Mutating a nanobody against a bacterial tetratricopeptide repeat protein

The target is a bacterial tetratricopeptide repeat protein: MTGQDFRQLVRQGIAAADQGNTLDALLHLETAARLGSTPTLASYLGYCLARERQEFKEAASLCRQALTKEPEKAIHYLNLGRVFLAAGEKRLAVNAFQQGLKRERHRLILEELKRLGIRRRPVVPPLSRSHPVNKYLGLAFTRLRMR

The starting nanobody, numbered sequentially along the chain, is: QVQLVESGGGLVQAGGSLRLSCAVSGRTISRYTAGWFRQAPGKEREFVAGIILRYGFTYVADSAKGRFTISRDNAKNSVYLQMDSLKPEDTALYYCAALENSLYDDYTDASFYDYWGQGTQVTVSS

Here is the predicted structure of the unmutated complex.
Amino acid sequence: MTGQDFRQLVRQGIAAADQGNTLDALLHLETAARLGSTPTLASYLGYCLARERQEFKEAASLCRQALTKEPEKAIHYLNLGRVFLAAGEKRLAVNAFQQGLKRERHRLILEELKRLGIRRRPVVPPLSRSHPVNKYLGLAFTRLRMR
Amino acid sequence: QVQLVESGGGLVQAGGSLRLSCAVSGRTISRYTAGWFRQAPGKEREFVAGIILRYGFTYVADSAKGRFTISRDNAKNSVYLQMDSLKPEDTALYYCAALENSLYDDYTDASFYDYWGQGTQVTVSS
Repeated sequence: MTGQDFRQLVRQGIAAADQGNTLDALLHLETAARLGSTPTLASYLGYCLARERQEFKEAASLCRQALTKEPEKAIHYLNLGRVFLAAGEKRLAVNAFQQGLKRERHRLILEELKRLGIRRRPVVPPLSRSHPVNKYLGLAFTRLRMR
Repeated sequence: QVQLVESGGGLVQAGGSLRLSCAVSGRTISRYTAGWFRQAPGKEREFVAGIILRYGFTYVADSAKGRFTISRDNAKNSVYLQMDSLKPEDTALYYCAALENSLYDDYTDASFYDYWGQGTQVTVSS
């Protein structure tokens, strides 16, 4: 299989995922993952795994790998927020979506916030350890308590 | 619950190559991210590369990008760091470490890693 095959599989997976067809998306993205590894593949694979297989912890890690490489791309915040929604973590999802909008305007993020009922100046509680360095909500505090 | 044993360090000339190995043992290691860290004398420990063991997705720090490759062998429960085009600045004690994946981790931050190997010395001569 060629690099053109890889790009086509990723495109097909993204299109399916953006339409909400995460089962079809997962098929394409898992096949693409055997051929290569990109930040976009990782974050979309994470979203689909969270929705289809409830693998929330691994999905979040995939999205964070994408964010480490491409912190300015809103699509990774979209996918991470969707992982948090699938995991039942609504407050984390809203924060991720809003962090994505600080990077760039993104239609699908706006649609997710609208679906959640956030239509005006949303009140997103500042987490006392949220960075200027962009670490996730309560990470240090939660890590110590989860040991 | 997880044990890590590094090997493969040594002395090498600049421009040369080394392959570090990390044998990973324990229960449910597929729930972990493995990372390589290094620490040079007088410096802070720094992230080098990481791999999500279940899916094989990798990240290599900018200082090593294009020169180092992290990989895994699921049959041997082993993680490898291939280091090419080595420079004297790569001289350090290299550690393999494991982080249990969570919604709230940061795989580039050593403080999130619960399990550490003893380290293997890499020395790159001019």

All structures here are models, so every effect on binding is a prediction rather than a measurement.

The first variant mutates binder Ser111 to Lys, at a CDR3 position with no steady target contact. The mutation is predicted to leave binding about the same. Lysine finds no partner either, which may explain the indifference, although binder Phe57 loses touch with target Ala33 and Leu45. The starting design remains the current lead.

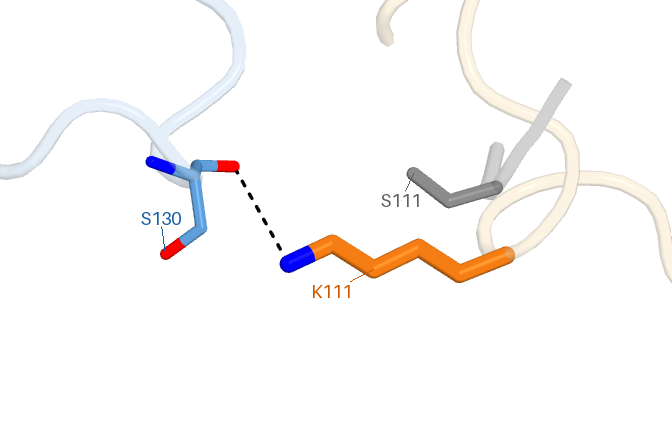
Ser111 to Lys near target Ser130, with the old side chain gray, the new one orange and target residues blue. In every panel, a dashed line is a polar contact in that particular model; the text goes by what most predictions agree on, which may be fewer bonds.

Next come Phe57 to Met and Tyr107 to Asn. In CDR2, Phe57 lies against target Ala33, Ser37, Leu41, Ala42, Leu45 and Leu62 and hydrogen-bonds through its backbone to Gln65, which Tyr107 in CDR3 also touches. The variant is computed to be neither stronger nor weaker than the current lead, and is set aside. Met57 covers part of the same patch and Asn107 still meets Gln65, suggesting that neither position requires a ring.

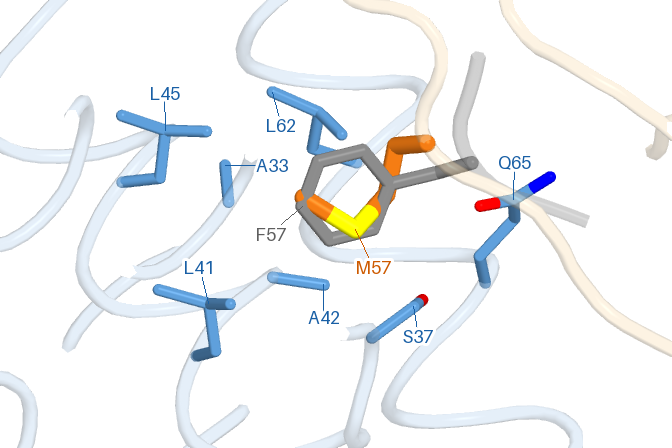
Phe57 to Met among target Ala33, Leu41, Leu45 and Leu62.

Another variant combines Asp106 to Phe, Ser111 to Leu and Phe112 to Trp. Of these CDR3 residues, only Asp106 has a steady partner, in a salt bridge with target Lys135. The prediction is strongly unfavorable, with no reliable docking. That bridge also vanished in the previous variant without evident cost, so the added hydrophobic bulk may be more to blame.

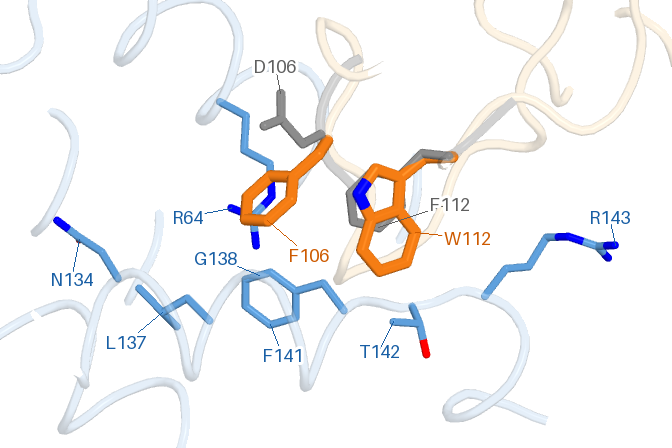
Asp106 to Phe and Phe112 to Trp, with target Arg64, Leu137 and Phe141.

Asp106 to Phe is then joined by Leu103 to Arg and Phe112 to Asp. Leu103 rests on target Phe56 and Phe84, and its backbone bonds to Arg64. The modeled outcome is a large loss, and the binder has no settled position. Arginine plausibly suits that greasy site poorly, though the other mutations could contribute.

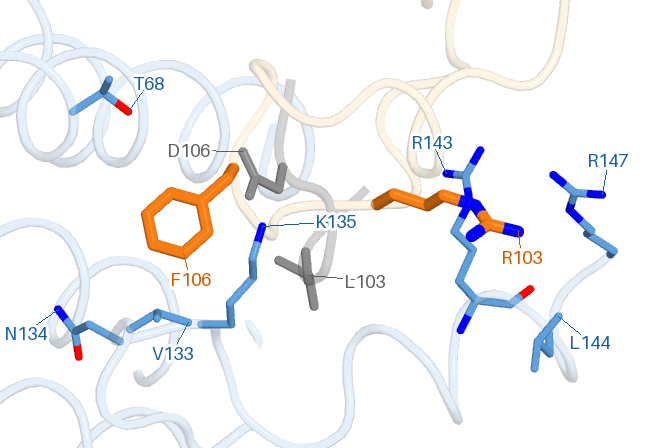
Leu103 to Arg and Asp106 to Phe, overlaid on the earlier pose, with target Thr68, Lys135 and Arg143.

Arg54 to Tyr, Phe57 to Met and Tyr113 to Trp follow. Arg54 forms a salt bridge with target Glu55, Phe57 covers the patch around target Leu41, and Tyr113 has no steady contact. This binder is expected to hold on far less tightly than the current lead, and no trustworthy complex emerges. Since Met57 was tolerated earlier, suspicion falls on the lost charge pair or the larger tryptophan.

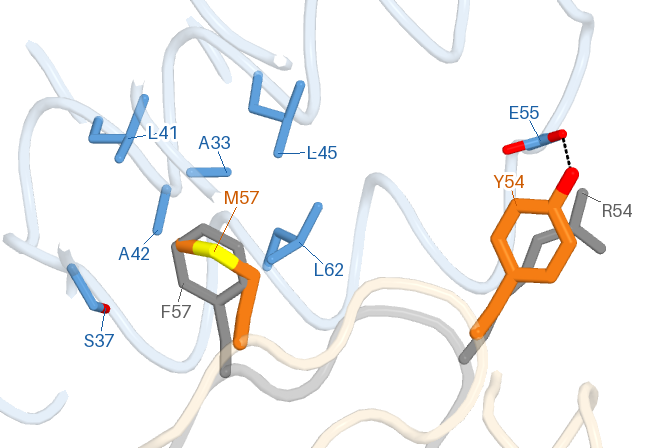
Phe57 to Met and Arg54 to Tyr, with target Leu41, Leu45, Glu55 and Leu62.

Phe57 to Ile, at the same patch, is paired with Asp105 to Gly. Asp105 hydrogen-bonds to target Ser61 and holds Arg64 by both a salt bridge and a backbone bond. Together they are predicted to improve binding, and the variant becomes the current lead. Ile57 keeps most of the hydrophobic contacts, Gly105 keeps the backbone bond, and binder Asn101 now bonds to Ser61. Glycine may let the loop settle more comfortably, but neither mutation can be credited alone.

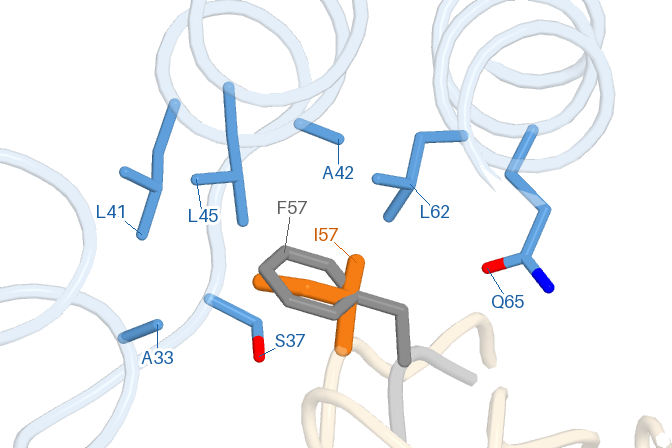
Phe57 to Ile among target Ala33, Leu41, Leu45 and Leu62.

The next mutations are Tyr55 to Phe, Tyr59 to Leu and Leu103 to Ile. Tyr55 touches target Leu45 and Leu49 and hydrogen-bonds to Glu55, Tyr59 lies on target Thr68 and Lys69, and Leu103 meets target Phe56 and Phe84. The variant is computed to be much the weaker binder, without a dependable pose. Even modest changes remove a bonding hydroxyl and alter side-chain shapes, and any of these could matter.

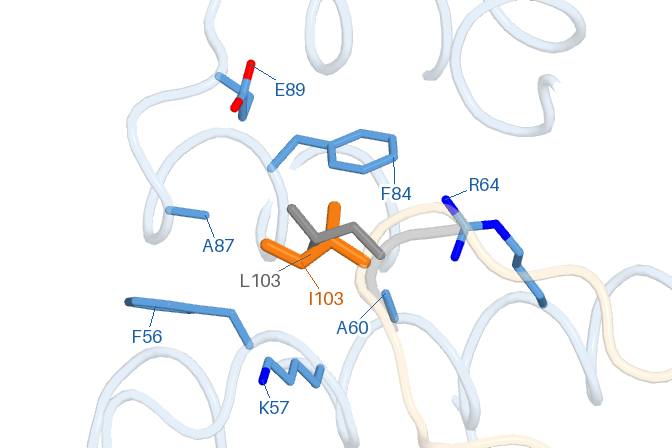
Leu103 to Ile near target Phe56, Arg64 and Phe84.

Arg54 to Lys, tested alone, alters the residue paired with target Glu55. The prediction is favorable, and this becomes the current lead. Lysine preserves the salt bridge, while binder Tyr107 gains a bond to the backbone of target Gln65 and binder Tyr55 leaves target Leu45. The smaller charged group may fit better, though the contacts do not settle why.

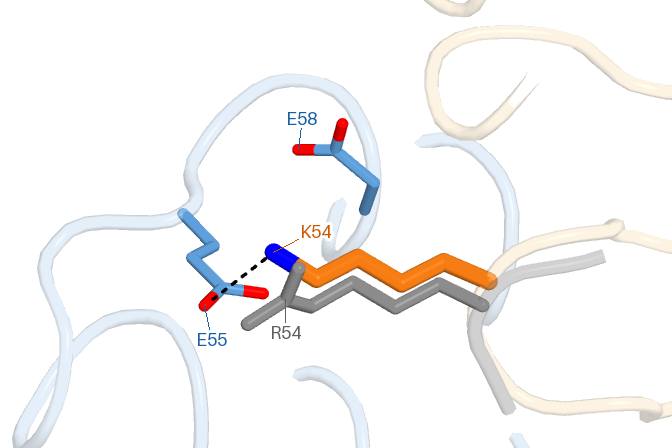
Arg54 to Lys beside target Glu55 and Glu58.

Gly105 to Glu adds a side chain where only the backbone bonds to target Arg64. The computed result is a large loss. Glu105 reaches target Ser61 but forms no salt bridge, and the backbone bonds from binder positions 104 and 105 to Arg64 disappear. A long side chain seems to displace the loop, despite its complementary charge.

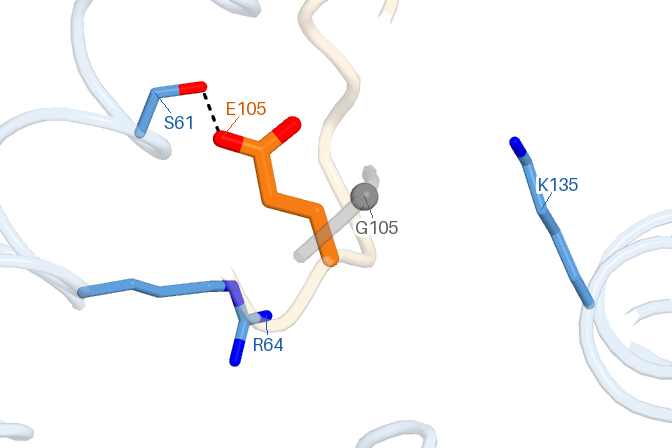
Gly105 to Glu with target Ser61, Arg64 and Lys135.

Ile52 to Thr, Tyr59 to Phe and Tyr107 to Pro arrive together. Ile52 touches target Ser61, Leu62 and Gln65, Tyr59 touches target Thr68 and Lys69, and Tyr107 lies on Gln65 and Thr68, bonding to the Gln65 backbone. The models say this binder should bind more tightly, making it the current lead. Thr52 only grazes the target, Phe59 shifts to Gln65, and Pro107 sits against Arg64, Gln65 and Thr68. Binder Tyr55 and Asn101 gain hydrogen bonds to target Arg53 and Glu58, respectively. Proline may stiffen CDR3 helpfully, but its share is unknown.

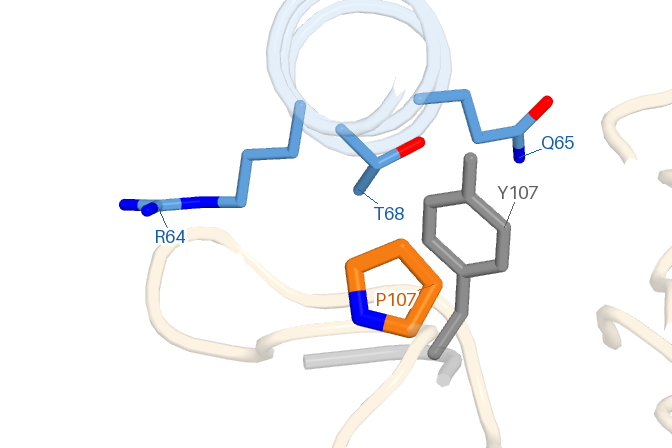
Tyr107 to Pro against target Arg64, Gln65 and Thr68.

Thr52 to Leu and Ser102 to Ile enlarge residues that brush the target, the former at Glu58, Leu62 and Gln65, the latter at Lys57, Ala60 and Ser61. They are predicted to make binding much worse, leaving no convincing complex. Light contact need not mean spare room, and one or both may crowd the target helix.

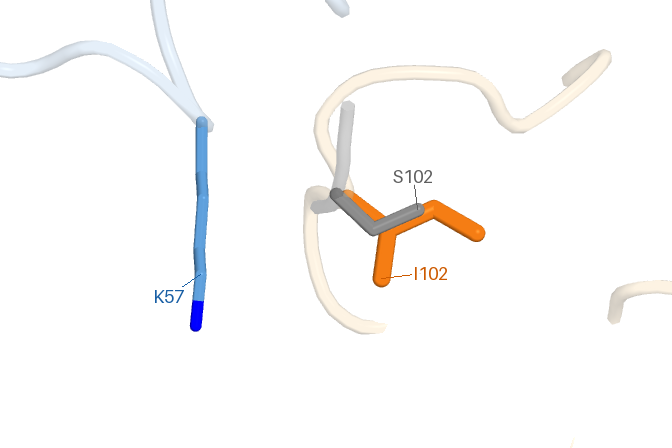
Ser102 to Ile, overlaid on the earlier pose, near target Lys57.

Asn101 to Asp accompanies Gly105 to Gln. Asn101 touches target Lys57 and hydrogen-bonds to Glu58 and Ser61, while Gly105 bonds to target Arg64. This variant is modeled as far weaker than the current lead. Both new residues bond to Ser61, but the other links are lost. Aspartate may be repelled by Glu58, and glutamine may disturb the loop as glutamate seemed to.

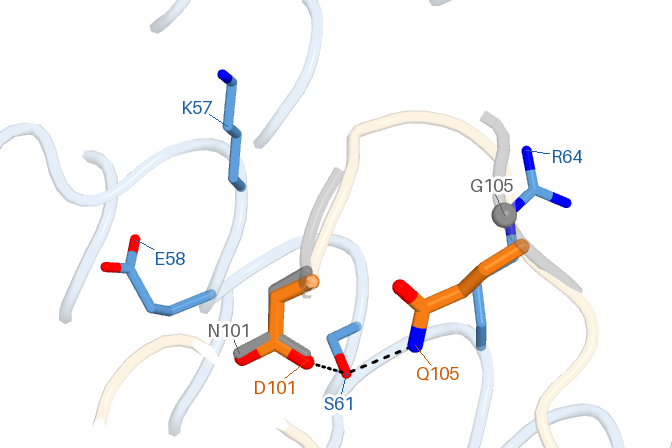
Asn101 to Asp and Gly105 to Gln, with target Lys57, Glu58, Ser61 and Arg64.

Next are Ile57 to Gly, Thr58 to Val and Gly105 to Leu. Ile57 covers target Leu41, Leu45 and Leu62, while the backbones of Thr58 and Gly105 bond to target Ser37 and Arg64, respectively. The computed verdict is strongly unfavorable, with no secure docking. Uncovering the leucine patch and adding bulk at 105 are both plausible causes.

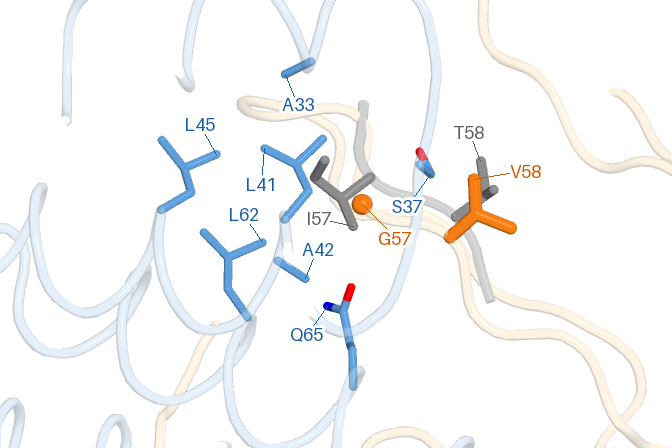
Ile57 to Gly and Thr58 to Val, overlaid on the earlier pose, with target Ser37, Leu41, Leu45 and Leu62.

Lys54 to Arg and Phe59 to Tyr restore starting residues at positions touching target Glu55 and Gln65, respectively. The predicted outcome is a loss. Arg54 keeps the salt bridge and Tyr59 bonds to the backbone of target Thr68, but binder Tyr55 loses its bond to Glu55. This agrees with the earlier preference for lysine, without isolating it.

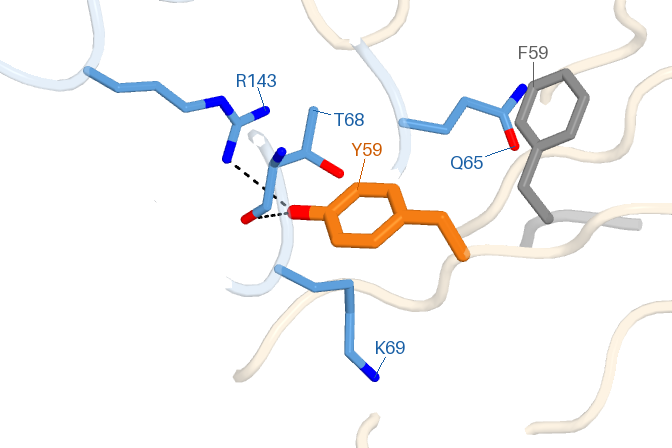
Phe59 to Tyr with target Gln65, Thr68 and Lys69.

Phe59 to Tyr returns with Leu103 to Trp and Tyr104 to Phe. Phe59 touches target Gln65, Leu103 touches target Phe56, Phe84 and Glu89, and Tyr104 touches target Leu92. This binder is expected to bind about as tightly as the current lead, which stays. The new rings keep largely the same partners and Trp103 reaches target Ala87, though binder Gly105 loses its bond to target Arg64. The site around 103 apparently accepts a larger hydrophobic group.

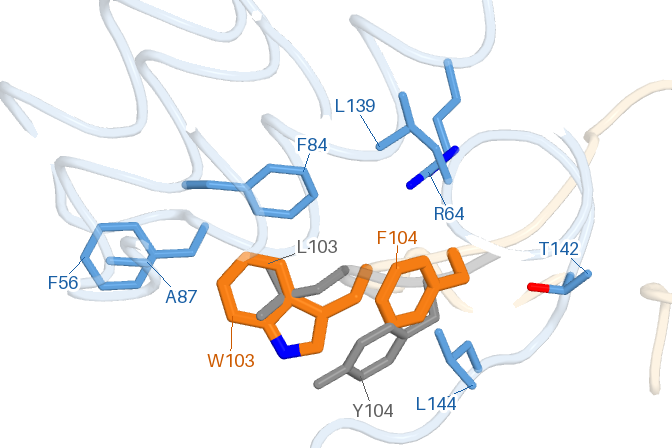
Leu103 to Trp and Tyr104 to Phe, with target Phe56, Phe84, Ala87 and Leu139.

Tyr55 to Glu is combined with Gly105 to Gln. Tyr55 lies on target Leu49 and Glu58 and bonds to Arg53 and Glu55, while Gly105 bonds to target Arg64. The pair is predicted to weaken binding greatly, and no reliable pose is found. Glu55 on the binder would face the target's glutamates, but Gln105 already featured in a poor variant and might suffice.

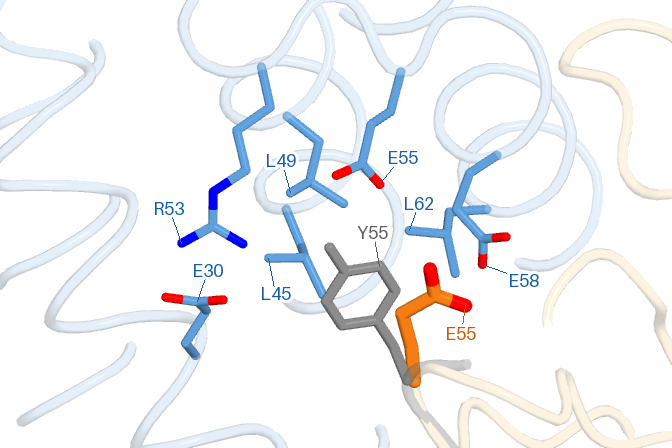
Tyr55 to Glu, overlaid on the earlier pose, with target Leu49, Arg53, Glu55 and Glu58.

Thr108 to Ile comes with Ser111 to Lys. Thr108 rests on target Thr68, and Ser111 has no steady partner. The variant is computed to be the stronger binder and becomes the current lead. Ile108 stays on Thr68, Lys111 remains unpaired, and binder Ile57 regains target Ala33. Because Lys111 alone was neutral in the starting design, better nonpolar packing by isoleucine is the likelier cause.

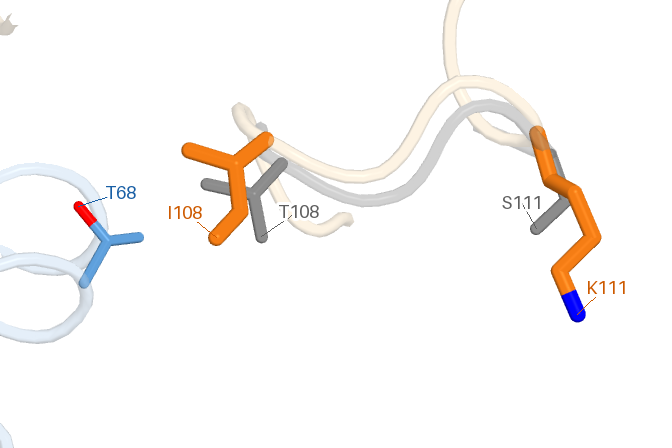
Thr108 to Ile and Ser111 to Lys, with target Thr68.

Ser30 to Gln and Tyr55 to Val follow. Ser30, in CDR1, skims target Glu58, while Tyr55 spans target Leu49, Arg53, Glu55 and Glu58. The prediction is strongly unfavorable, with no credible placement. Valine lacks tyrosine's reach and hydroxyl, a likely explanation, although Gln30 is not tested separately.

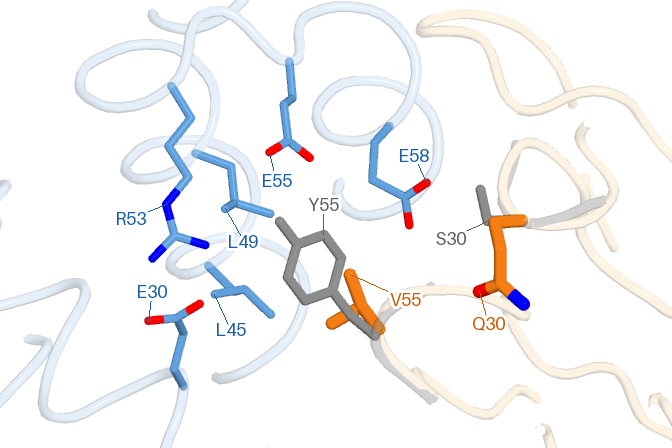
Tyr55 to Val and Ser30 to Gln, overlaid on the earlier pose, with target Leu49, Arg53, Glu55 and Glu58.

The best design overall is the current lead, carrying Thr52, Lys54, Ile57, Phe59, Gly105, Pro107, Ile108 and Lys111. It has a confidently modeled interface and is predicted to bind far better than the start: QVQLVESGGGLVQAGGSLRLSCAVSGRTISRYTAGWFRQAPGKEREFVAGITLKYGITFVADSAKGRFTISRDNAKNSVYLQMDSLKPEDTALYYCAALENSLYGDPIDAKFYDYWGQGTQVTVSS

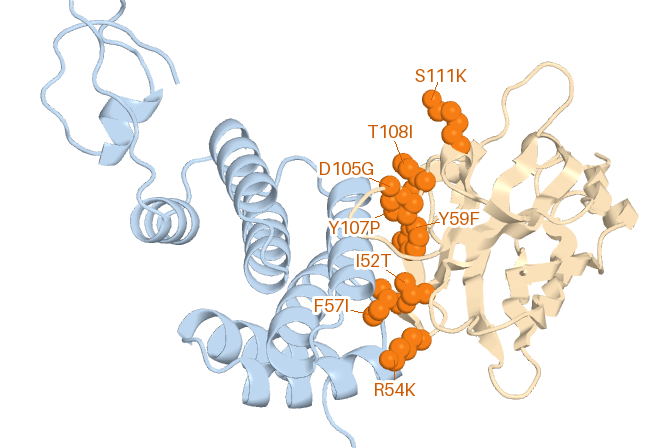
The final complex, with the target pale blue, the binder pale orange and mutated side chains as orange spheres.

Against this target, the predictions favor an interface carried by CDR2 and CDR3. In CDR2, they favor lysine at 54 for target Glu55, tyrosine at 55 for packing and bonds to target Arg53 and Glu55, and a hydrophobic residue such as isoleucine at 57 for target Leu41, Leu45 and Leu62. In CDR3, they favor asparagine at 101 for target Glu58 and Ser61, leucine or tryptophan at 103 for target Phe56 and Phe84, and glycine at 105, whose backbone meets target Arg64. Phe59, Pro107 and Ile108 add nonpolar packing along target Gln65 and Thr68.

The clearest thing the predictions disfavor is a long side chain at 105. Less certainly, since these mutations came in groups, they argue against replacing Tyr55, removing the charge at 54, stripping the side chain from 57, placing charge at 101 or 103, and adding bulk at 52, 102 or 106.